# Side-chain changes in a minibinder against a DUF374 protein

The target was a DUF374 domain-containing protein from Desulfovibrionaceae: MKLPPSLICPPLLALYRVWCRTLNFEEEGRAAVDVLWQERKPMVFALWHDELFPLMHVRRELEIVTVVSQSRDGEYLARVLQGLGLHTARGSSSRGGVKALLQAARMMQKQNLCGCVTVDGPRGPRHRVKEGAIFLAHRAKAPIVPIRLFMSRTKVFAKAWDKFQLPLPGSDVRVVFGAPYHTAENALESPRLEDERQRLEAKLEALA

The starting design was a 68-residue minibinder: DDDDDDDDELIEKFSERLKFDDDDIKKMKKAALEDLADDLSSNKTPFEKLIFSVFTLMKLLFIQILPV

Backbone model:
Amino acid sequence: MKLPPSLICPPLLALYRVWCRTLNFEEEGRAAVDVLWQERKPMVFALWHDELFPLMHVRRELEIVTVVSQSRDGEYLARVLQGLGLHTARGSSSRGGVKALLQAARMMQKQNLCGCVTVDGPRGPRHRVKEGAIFLAHRAKAPIVPIRLFMSRTKVFAKAWDKFQLPLPGSDVRVVFGAPYHTAENALESPRLEDERQRLEAKLEALA
Amino acid sequence: DDDDDDDDELIEKFSERLKFDDDDIKKMKKAALEDLADDLSSNKTPFEKLIFSVFTLMKLLFIQILPV
């Protein structure tokens, strides 16, 4: 039983905006991101799935495309994100996921957008990087920027695969941008692909 | 719309590596609702119940960002 998006999405958008206005943000490492954006150089932002909630609020002037499910519930999220000024690439199956990343890469290059990818998934352990950010960055010829978000007080969904975090209203959120870096020219070929996966994983783990 | 033939090789190579299907989403939704049931157990005020329900609604929404 699904309500129409026109009824549901405006209250959700408003809720997200008000919620994030209660949060106290501090950013580290943003300067390198801003330099690249001023130079019109798209980036791929890579982050853990459990830390993603406050990210859409700190986007500011960045133009970002992210990958969203093609499902009916994904349509709700896509419309909320578009209301926040983001772009979406849609996918739902194993082939749909890769196709959505190819669409995102094309959008990044043709429309000068950054990509944003959550890099761990339910089939591997939490905080184990999948290859999607490496695929996207390589295809779009763009550097990867690892991001961590540290929230001082959270509701944690302990039964979820990712231990997803929602910051309590009024809490502190520290957003840490890692140094932008490029993947190797042969990043999508074995064994380099595994090296690049481990490289990104180590960079995400090292941000504190 | 463009370059579908050029992309088929990449799709074939990466489909399994980046697989994410409806069963994964279903499990994530179930887990979020189980967390909600735990939160609503025992001595919660109506306001606390509302807050946890809102938290769960937002979680259910953000499940739709595909982890790749």
């Amino acid at each position: 039983m699904k309500l129409p998006p026109s009824l549901i999405c405006p209250p959700l958008l408003a809720l997200y905006r008000v919620w994030c206005r209660t949060l106290n943000f501090e950013e580290e490492g943003r300067a390198a991101v801003d330099v690249l954006w001023q130079e019109r150089k798209p980036m791929v932002f890579a982050l853990w799935h459990d830390e993603l909630f406050p990210l859409m609020h700190v986007r500011r002037e960045l133009e970002i495309v992210t990958v969203v499910s093609q499902s009916r519930d994904g349509e709700y999220l896509a419309r909320v994100l578009q209301g926040l000024g983001l772009h979406t690439a849609r996918g739902s199956s194993s082939r749909g996921g890769v196709k959505a990343l190819l669409q995102a890469a094309r959008m990044m290059q043709k429309q000068n957008l950054c990509g944003c990818v959550t890099v761990d998934g339910p089939r591997g352990p939490r905080h184990r990087v999948k290859e999607g950010a490496i695929f996207l960055a390589h295809r779009a010829k763009a550097p990867i920027v690892p991001i961590r978000l540290f929230m001082s007080r959270t509701k944690v969904f302990a039964k979820a695969w990712d231990k997803f975090q929602l910051p309590l209203p009024g809490s502190d959120v520290r957003v840490v941008f890692g140094a932008p870096y490029h993947t190797a020219e042969n990043a999508l070929e074995s064994p380099r692909l595994e090296d690049e996966r481990q490289r990104l994983e180590a960079k995400l783990e090292a941000l504190a | 719309d463009d370059d579908d033939d050029d992309d088929d090789e990449l799709i074939e190579k990466f489909s399994e590596r980046l697989k994410f299907d409806d069963d994964d989403i279903k499990k994530m939704k179930k887990a979020a609702l189980e967390d909600l049931a735990d939160d609503l157990s025992s001595n919660k005020t109506p306001f606390e119940k509302l807050i946890f329900s809102v938290f769960t609604l937002m979680k259910l929404l953000f499940i739709q960002i595909l982890p790749v």

The binder's first helix lay against target Val98, Leu102 and Phe135, and its second against the loop bearing target Phe157. Its third helix covered a hydrophobic surface around target Phe53 and Leu77, and its tail paired with target strands at Val67 and Thr118.

All structures and binding effects described here were computed rather than measured. Each mutant was made from the working design, the best binder so far, and its mutations were dropped unless stated otherwise.

## The tail and its neighbouring helices

The first mutant combined K29R, Q64H and V68L. Binder Lys29 had paired with target Asp73 near Lys2, Gln64 had hydrogen-bonded to target Ser69 and Ser71, and Val68 had touched target Leu101 and Gly132. Predicted affinity improved, and this became the working design. Arg29 kept the salt bridge without the nearby like charge, His64 kept the hydrogen bonds, and Leu68 reached target Val67. Less repulsion or fuller packing may have helped.

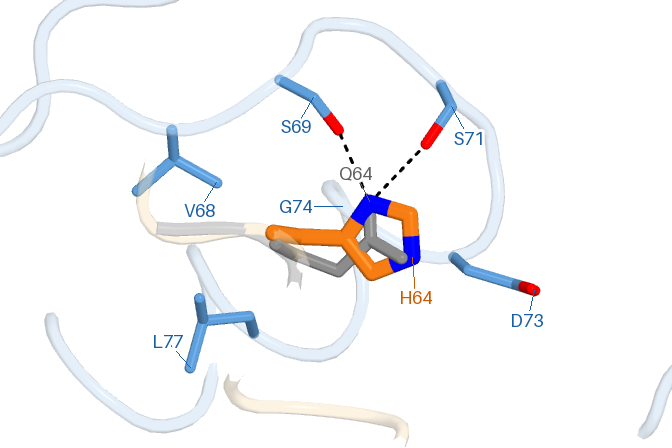
Q64H beside target Ser69, Ser71 and Asp73, with the old side chain gray, the new one orange and target residues blue. Each close-up shows one of several predicted models, with close polar atoms joined by dashes; a bond that most other predictions lack is treated as absent in the text.

D7E, S15G and L18I altered the first helix, where Asp7 had paired with target Arg106 and Arg139, Ser15 had grazed target Val98, and Leu18 had met target Val98, Glu131 and Phe135. The set seemed not to matter for predicted binding. Glu7 preserved both salt bridges, and Ile18 added contacts, including target Leu101, without evident benefit.

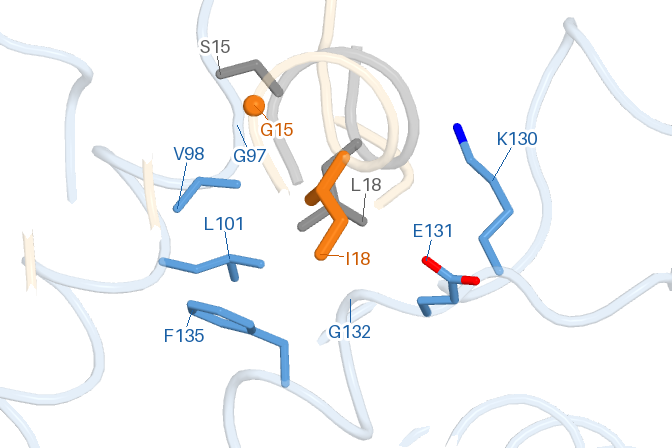
L18I and S15G with target Val98, Leu101 and Phe135.

S15Q came with F52Y and F62Y. Binder Phe52 had rested on target Lys155, and Phe62 among target Tyr16, Leu52, Phe53 and Leu77. The mutations produced far weaker modelled binding. Tyr62 hydrogen-bonded to the backbone of target Phe53 and reached Phe164 but left Tyr16 and Leu77, suggesting that a hydroxyl fitted this greasy pocket poorly.

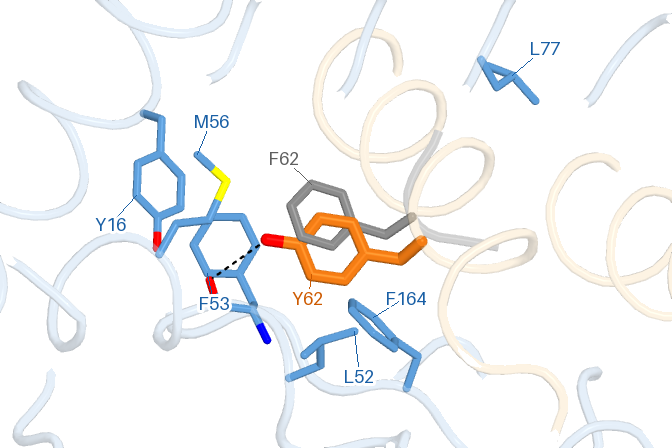
F62Y among target Tyr16, Leu52, Phe53 and Leu77.

I11F, R17H and L61I replaced an isoleucine against target Val98, Lys99 and Leu102, an arginine paired with target Glu131, and a leucine on target Tyr76 and Leu77. This mutant was a heavy loser in predicted binding. Phe11 lost target Leu102, His17 reduced the salt bridge to a hydrogen bond, and Ile61 exchanged target Tyr76 for Leu12. Any of these could have contributed.

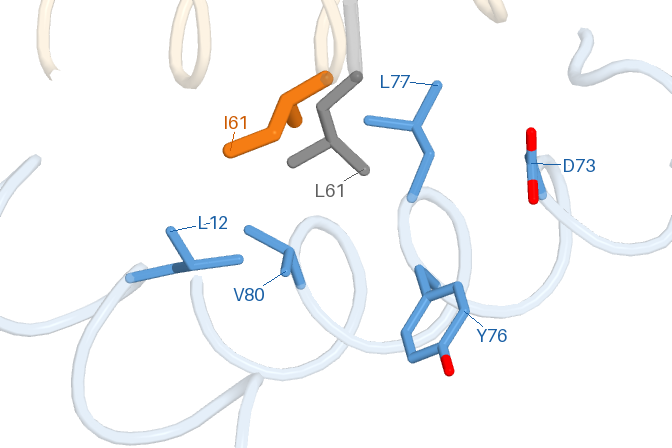
L61I with target Leu12, Tyr76 and Leu77.

L18N, L61W and L66M changed the leucines on target Val98, on Tyr76 and Leu77, and along Val67 to Ser69, respectively. The computed interaction suffered greatly. Met66 kept its backbone pairing, but Asn18 touched only target Lys130, and Trp61 left target Leu77 for Ile8, Leu12 and Val80. Lost hydrophobic packing was a plausible cause.

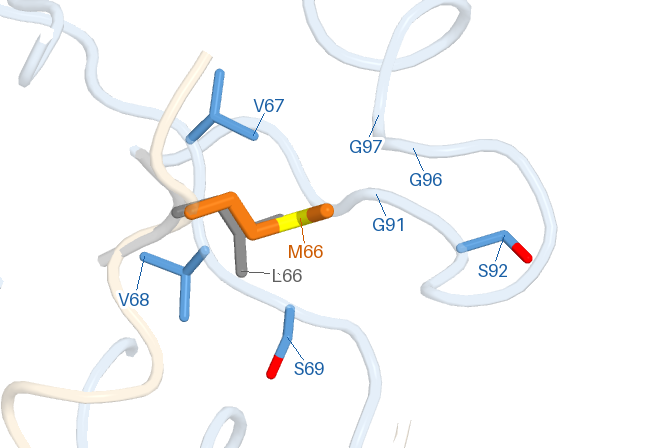
L66M along target Val67, Val68 and Ser69.

L10K, P67V and L68G came next. Binder Leu10 had touched target Phe135 and Arg139, Pro67 target His49 and Trp161, and Leu68 target Val67 and Leu101. Against the working design, the mutant was predicted to lose on binding. The pose shifted, Lys10 made only glancing contact, and binder Val67 took over the partners of Leu68. Removing both a rigid proline and a leucine may have unseated the tail.

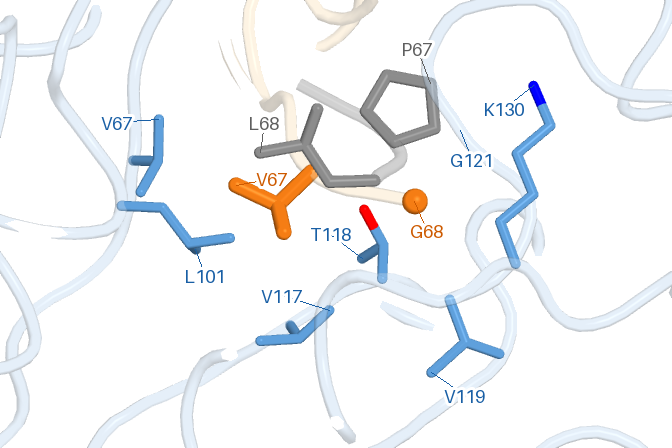
L68G and P67V with target Val67, Leu101 and Thr118.

L18I, F20V and H64Q altered the leucine on target Val98, a phenylalanine against target Gly91 to Ser93, and the histidine bonded to target Ser69 and Ser71. Predicted affinity was compromised. Ile18 lost target Glu131, Val20 moved to target Pro122, and Gln64 kept the hydrogen bonds. The contacts did not single out a cause.

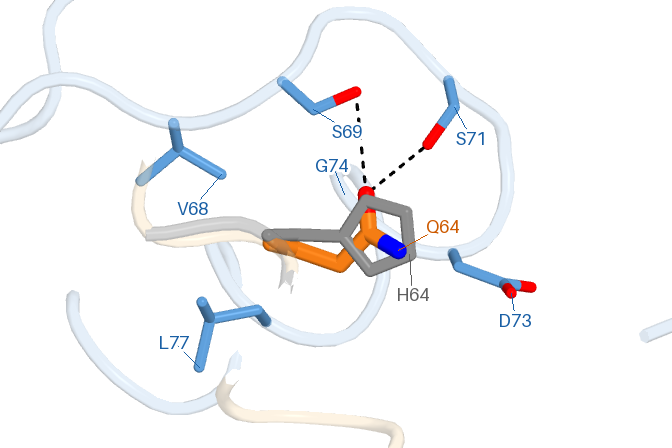
H64Q beside target Ser69, Ser71 and Asp73.

D7N, F52L and I65K affected the aspartate between target Arg106 and Arg139, the ring on target Lys155, and an isoleucine against target Leu52 and Leu77. They seemed to hurt predicted binding severely. The complex could not be modelled reliably, so the new contacts were unknown, although burying a lysine among leucines would probably be costly.

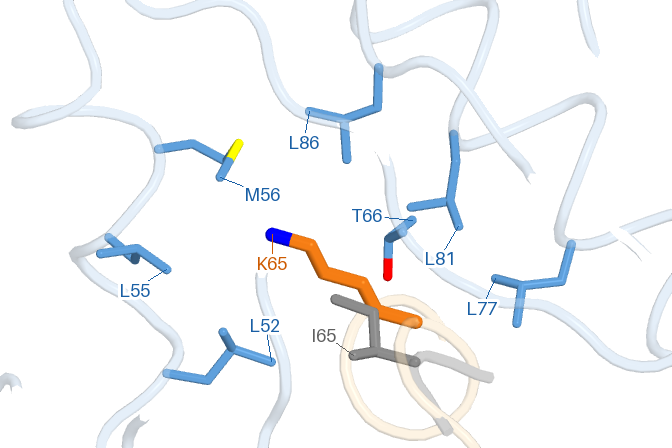
I65K with target Leu52, Met56 and Leu77.

## The connecting loop and the third helix

F20Y, V54A and L57I changed side chains that had touched target Gly91 to Ser93, Leu15 and Leu12, respectively. The mutant was about neutral for computed binding. Tyr20 settled on target Pro122, while Ala54 and Ile57 only brushed the target, suggesting that this edge of the third helix contributed little.

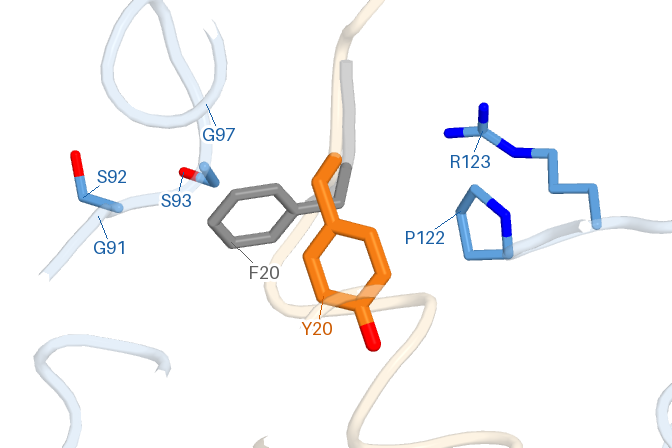
F20Y with target Gly91, Ser93 and Pro122.

D3F and K59Y were then combined with F20V, in that same loop. Binder Asp3 had scarcely reached target Arg139, while Lys59 had lain on target Phe157 and Phe164 and paired with Asp162. The predicted interaction benefited, and this became the working design. Phe3 lay against target Lys99, Leu102 and Arg106, and Val20 made little contact. Tyr59 kept both aromatic neighbours, added target Ala160 and hydrogen-bonded to Asp162. Either new ring may have helped by burying more surface, but neither was tested alone.

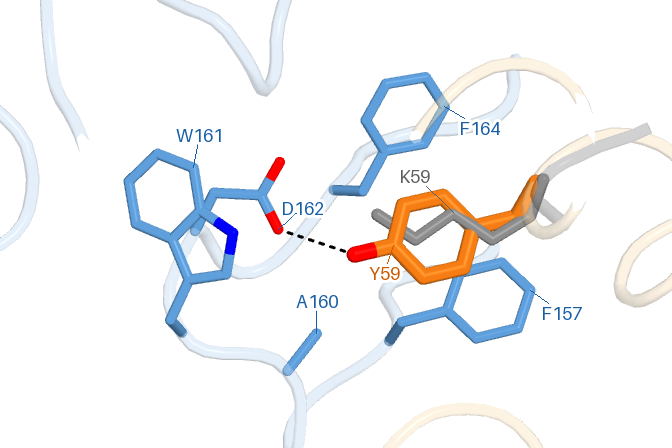
K59Y among target Phe157, Ala160, Asp162 and Phe164.

## The ends of the first helix

D7E and L18I returned with S53I. Binder Asp7 had bridged target Arg106 and Arg139, Leu18 had touched target Val98, Glu131 and Gly132, and Ser53 had lacked a steady partner. The mutant was expected to tie with the working design on binding. Glu7 kept both bridges, Ile18 stayed on target Val98 while reaching Leu101 and Phe135, and Ile53 found no lasting contact, so the interface chemistry was probably little changed.

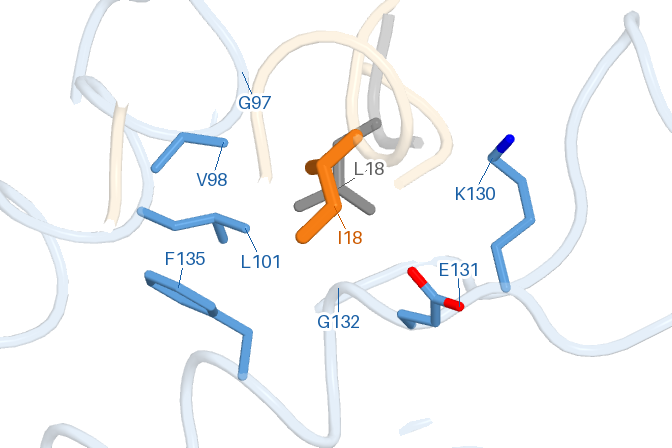
L18I with target Gly97, Val98, Leu101 and Phe135.

D7E and L18Y revisited those sites alongside M28E, at a methionine that had leaned on target Trp161. Predicted affinity fell, although Tyr18 broadened its contacts and bonded to the backbone of target Glu131, and Glu28 to that of Trp161. The cost of desolvating Glu28, or the first helix's lost contacts with target Leu188, may have outweighed these gains.

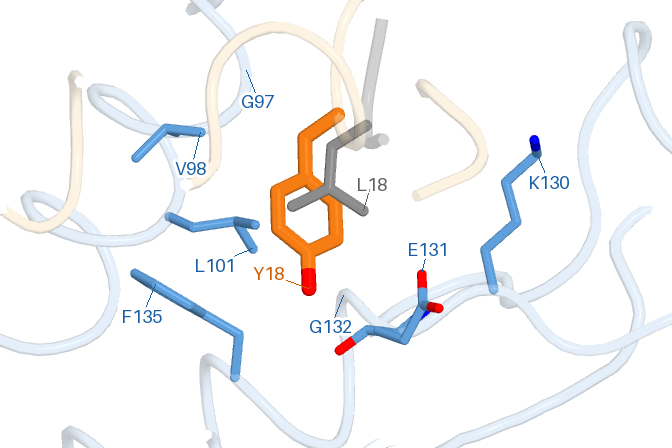
L18Y with target Leu101, Glu131 and Phe135.

D7E and L18I were next joined by V54I, at a valine that had touched target Leu15. The combination seemed immaterial to modelled binding. Glu7 and Ile18 behaved much as before, and Ile54 only skimmed target Leu15, again suggesting a peripheral position.

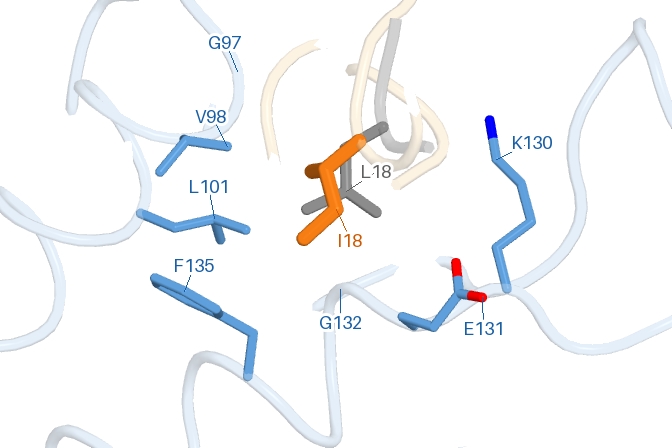
L18I with target Val98, Leu101 and Glu131.

## The charged contacts and the terminal residue

D7N, L61V and L68Y replaced the arginine-bound aspartate, the leucine on target Tyr76 and Leu77, and the terminal leucine on target Val67, Gly97 and Leu101. They produced weaker predicted binding. Tyr68 kept those contacts, but Asn7 traded its salt bridges for a hydrogen bond to target Arg139, and Val61 lost target Tyr76. Lost charge pairing and shorter reach were both plausible causes.

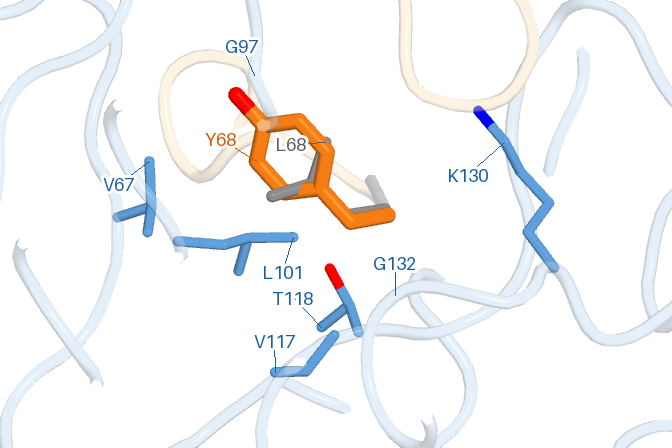
L68Y with target Val67, Gly97 and Leu101.

L10I and D21W accompanied L68G, which removed that terminal side chain. Binder Leu10 had touched target Phe135 and Arg139, and Asp21 had paired with target Arg123. The mutant came out a loser in computed binding. Ile10 lost target Arg139, Trp21 exchanged the salt bridge for packing on target Val67, Gly91 and Pro122, and Gly68 retained only backbone bonds. The new packing apparently did not repay these losses.

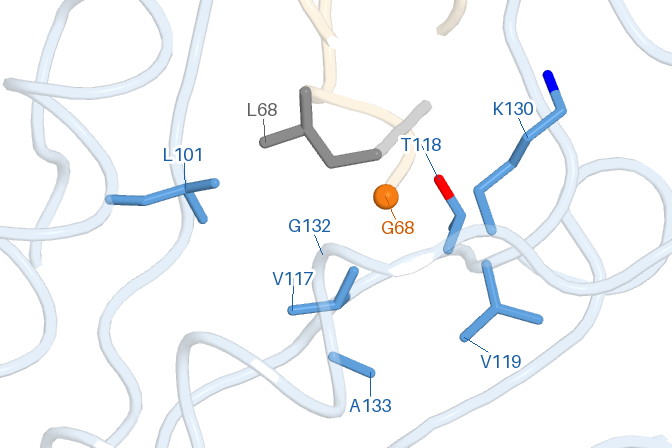
L68G with target Leu101, Thr118 and Gly132.

D7W, E16W and D39W replaced acids paired with target Arg106 and Arg139, Arg123, and Lys155, respectively. The predicted interaction suffered. Trp7 lay on target Lys99, Leu102 and Gln103, while the other tryptophans found no steady partner, suggesting that bulk could not replace charge pairing.

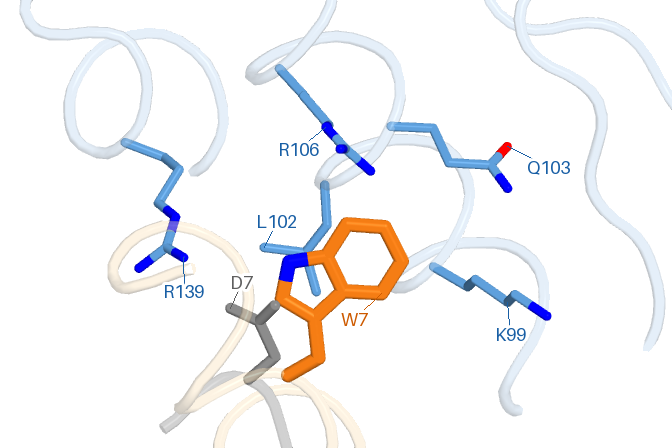
D7W with target Lys99, Leu102, Arg106 and Arg139.

## The interface as a whole

The best design carried D3F, F20V, K29R, K59Y, Q64H and V68L, and was predicted to bind better than the start, with moderate confidence in its interface: DDFDDDDDELIEKFSERLKVDDDDIKKMRKAALEDLADDLSSNKTPFEKLIFSVFTLMYLLFIHILPL

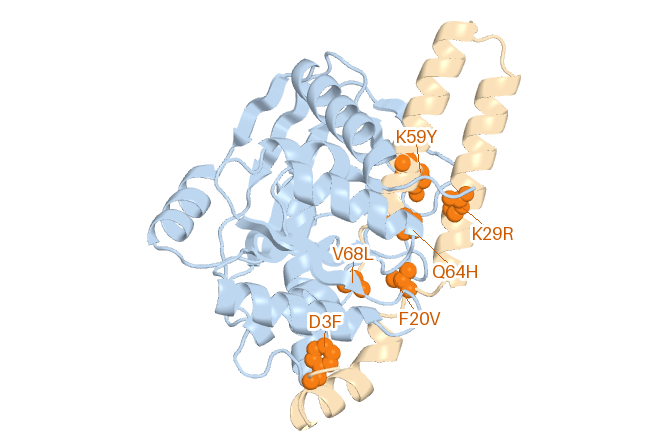
The final complex, with the target pale blue, the binder pale orange and side chains differing from the start as orange spheres.

Because mutations were always combined, preferences at single positions remained inferences. The predictions favored a hydrophobic core of binder Leu61, Phe62 and Ile65 around target Leu77, with His64 and a backbone-paired tail ending in Pro67 and Leu68. They also favored aliphatic residues at binder positions 10, 11 and 18, aromatic rings at 3 and 59, acids at 7, 16, 21 and 39, and arginines at 17 and 29. Binder positions 20, 54 and 57 appeared tolerant. The predictions argued against polar groups in the core, reshaping Leu61, glycine at the terminus, and trading salt bridges for bulk.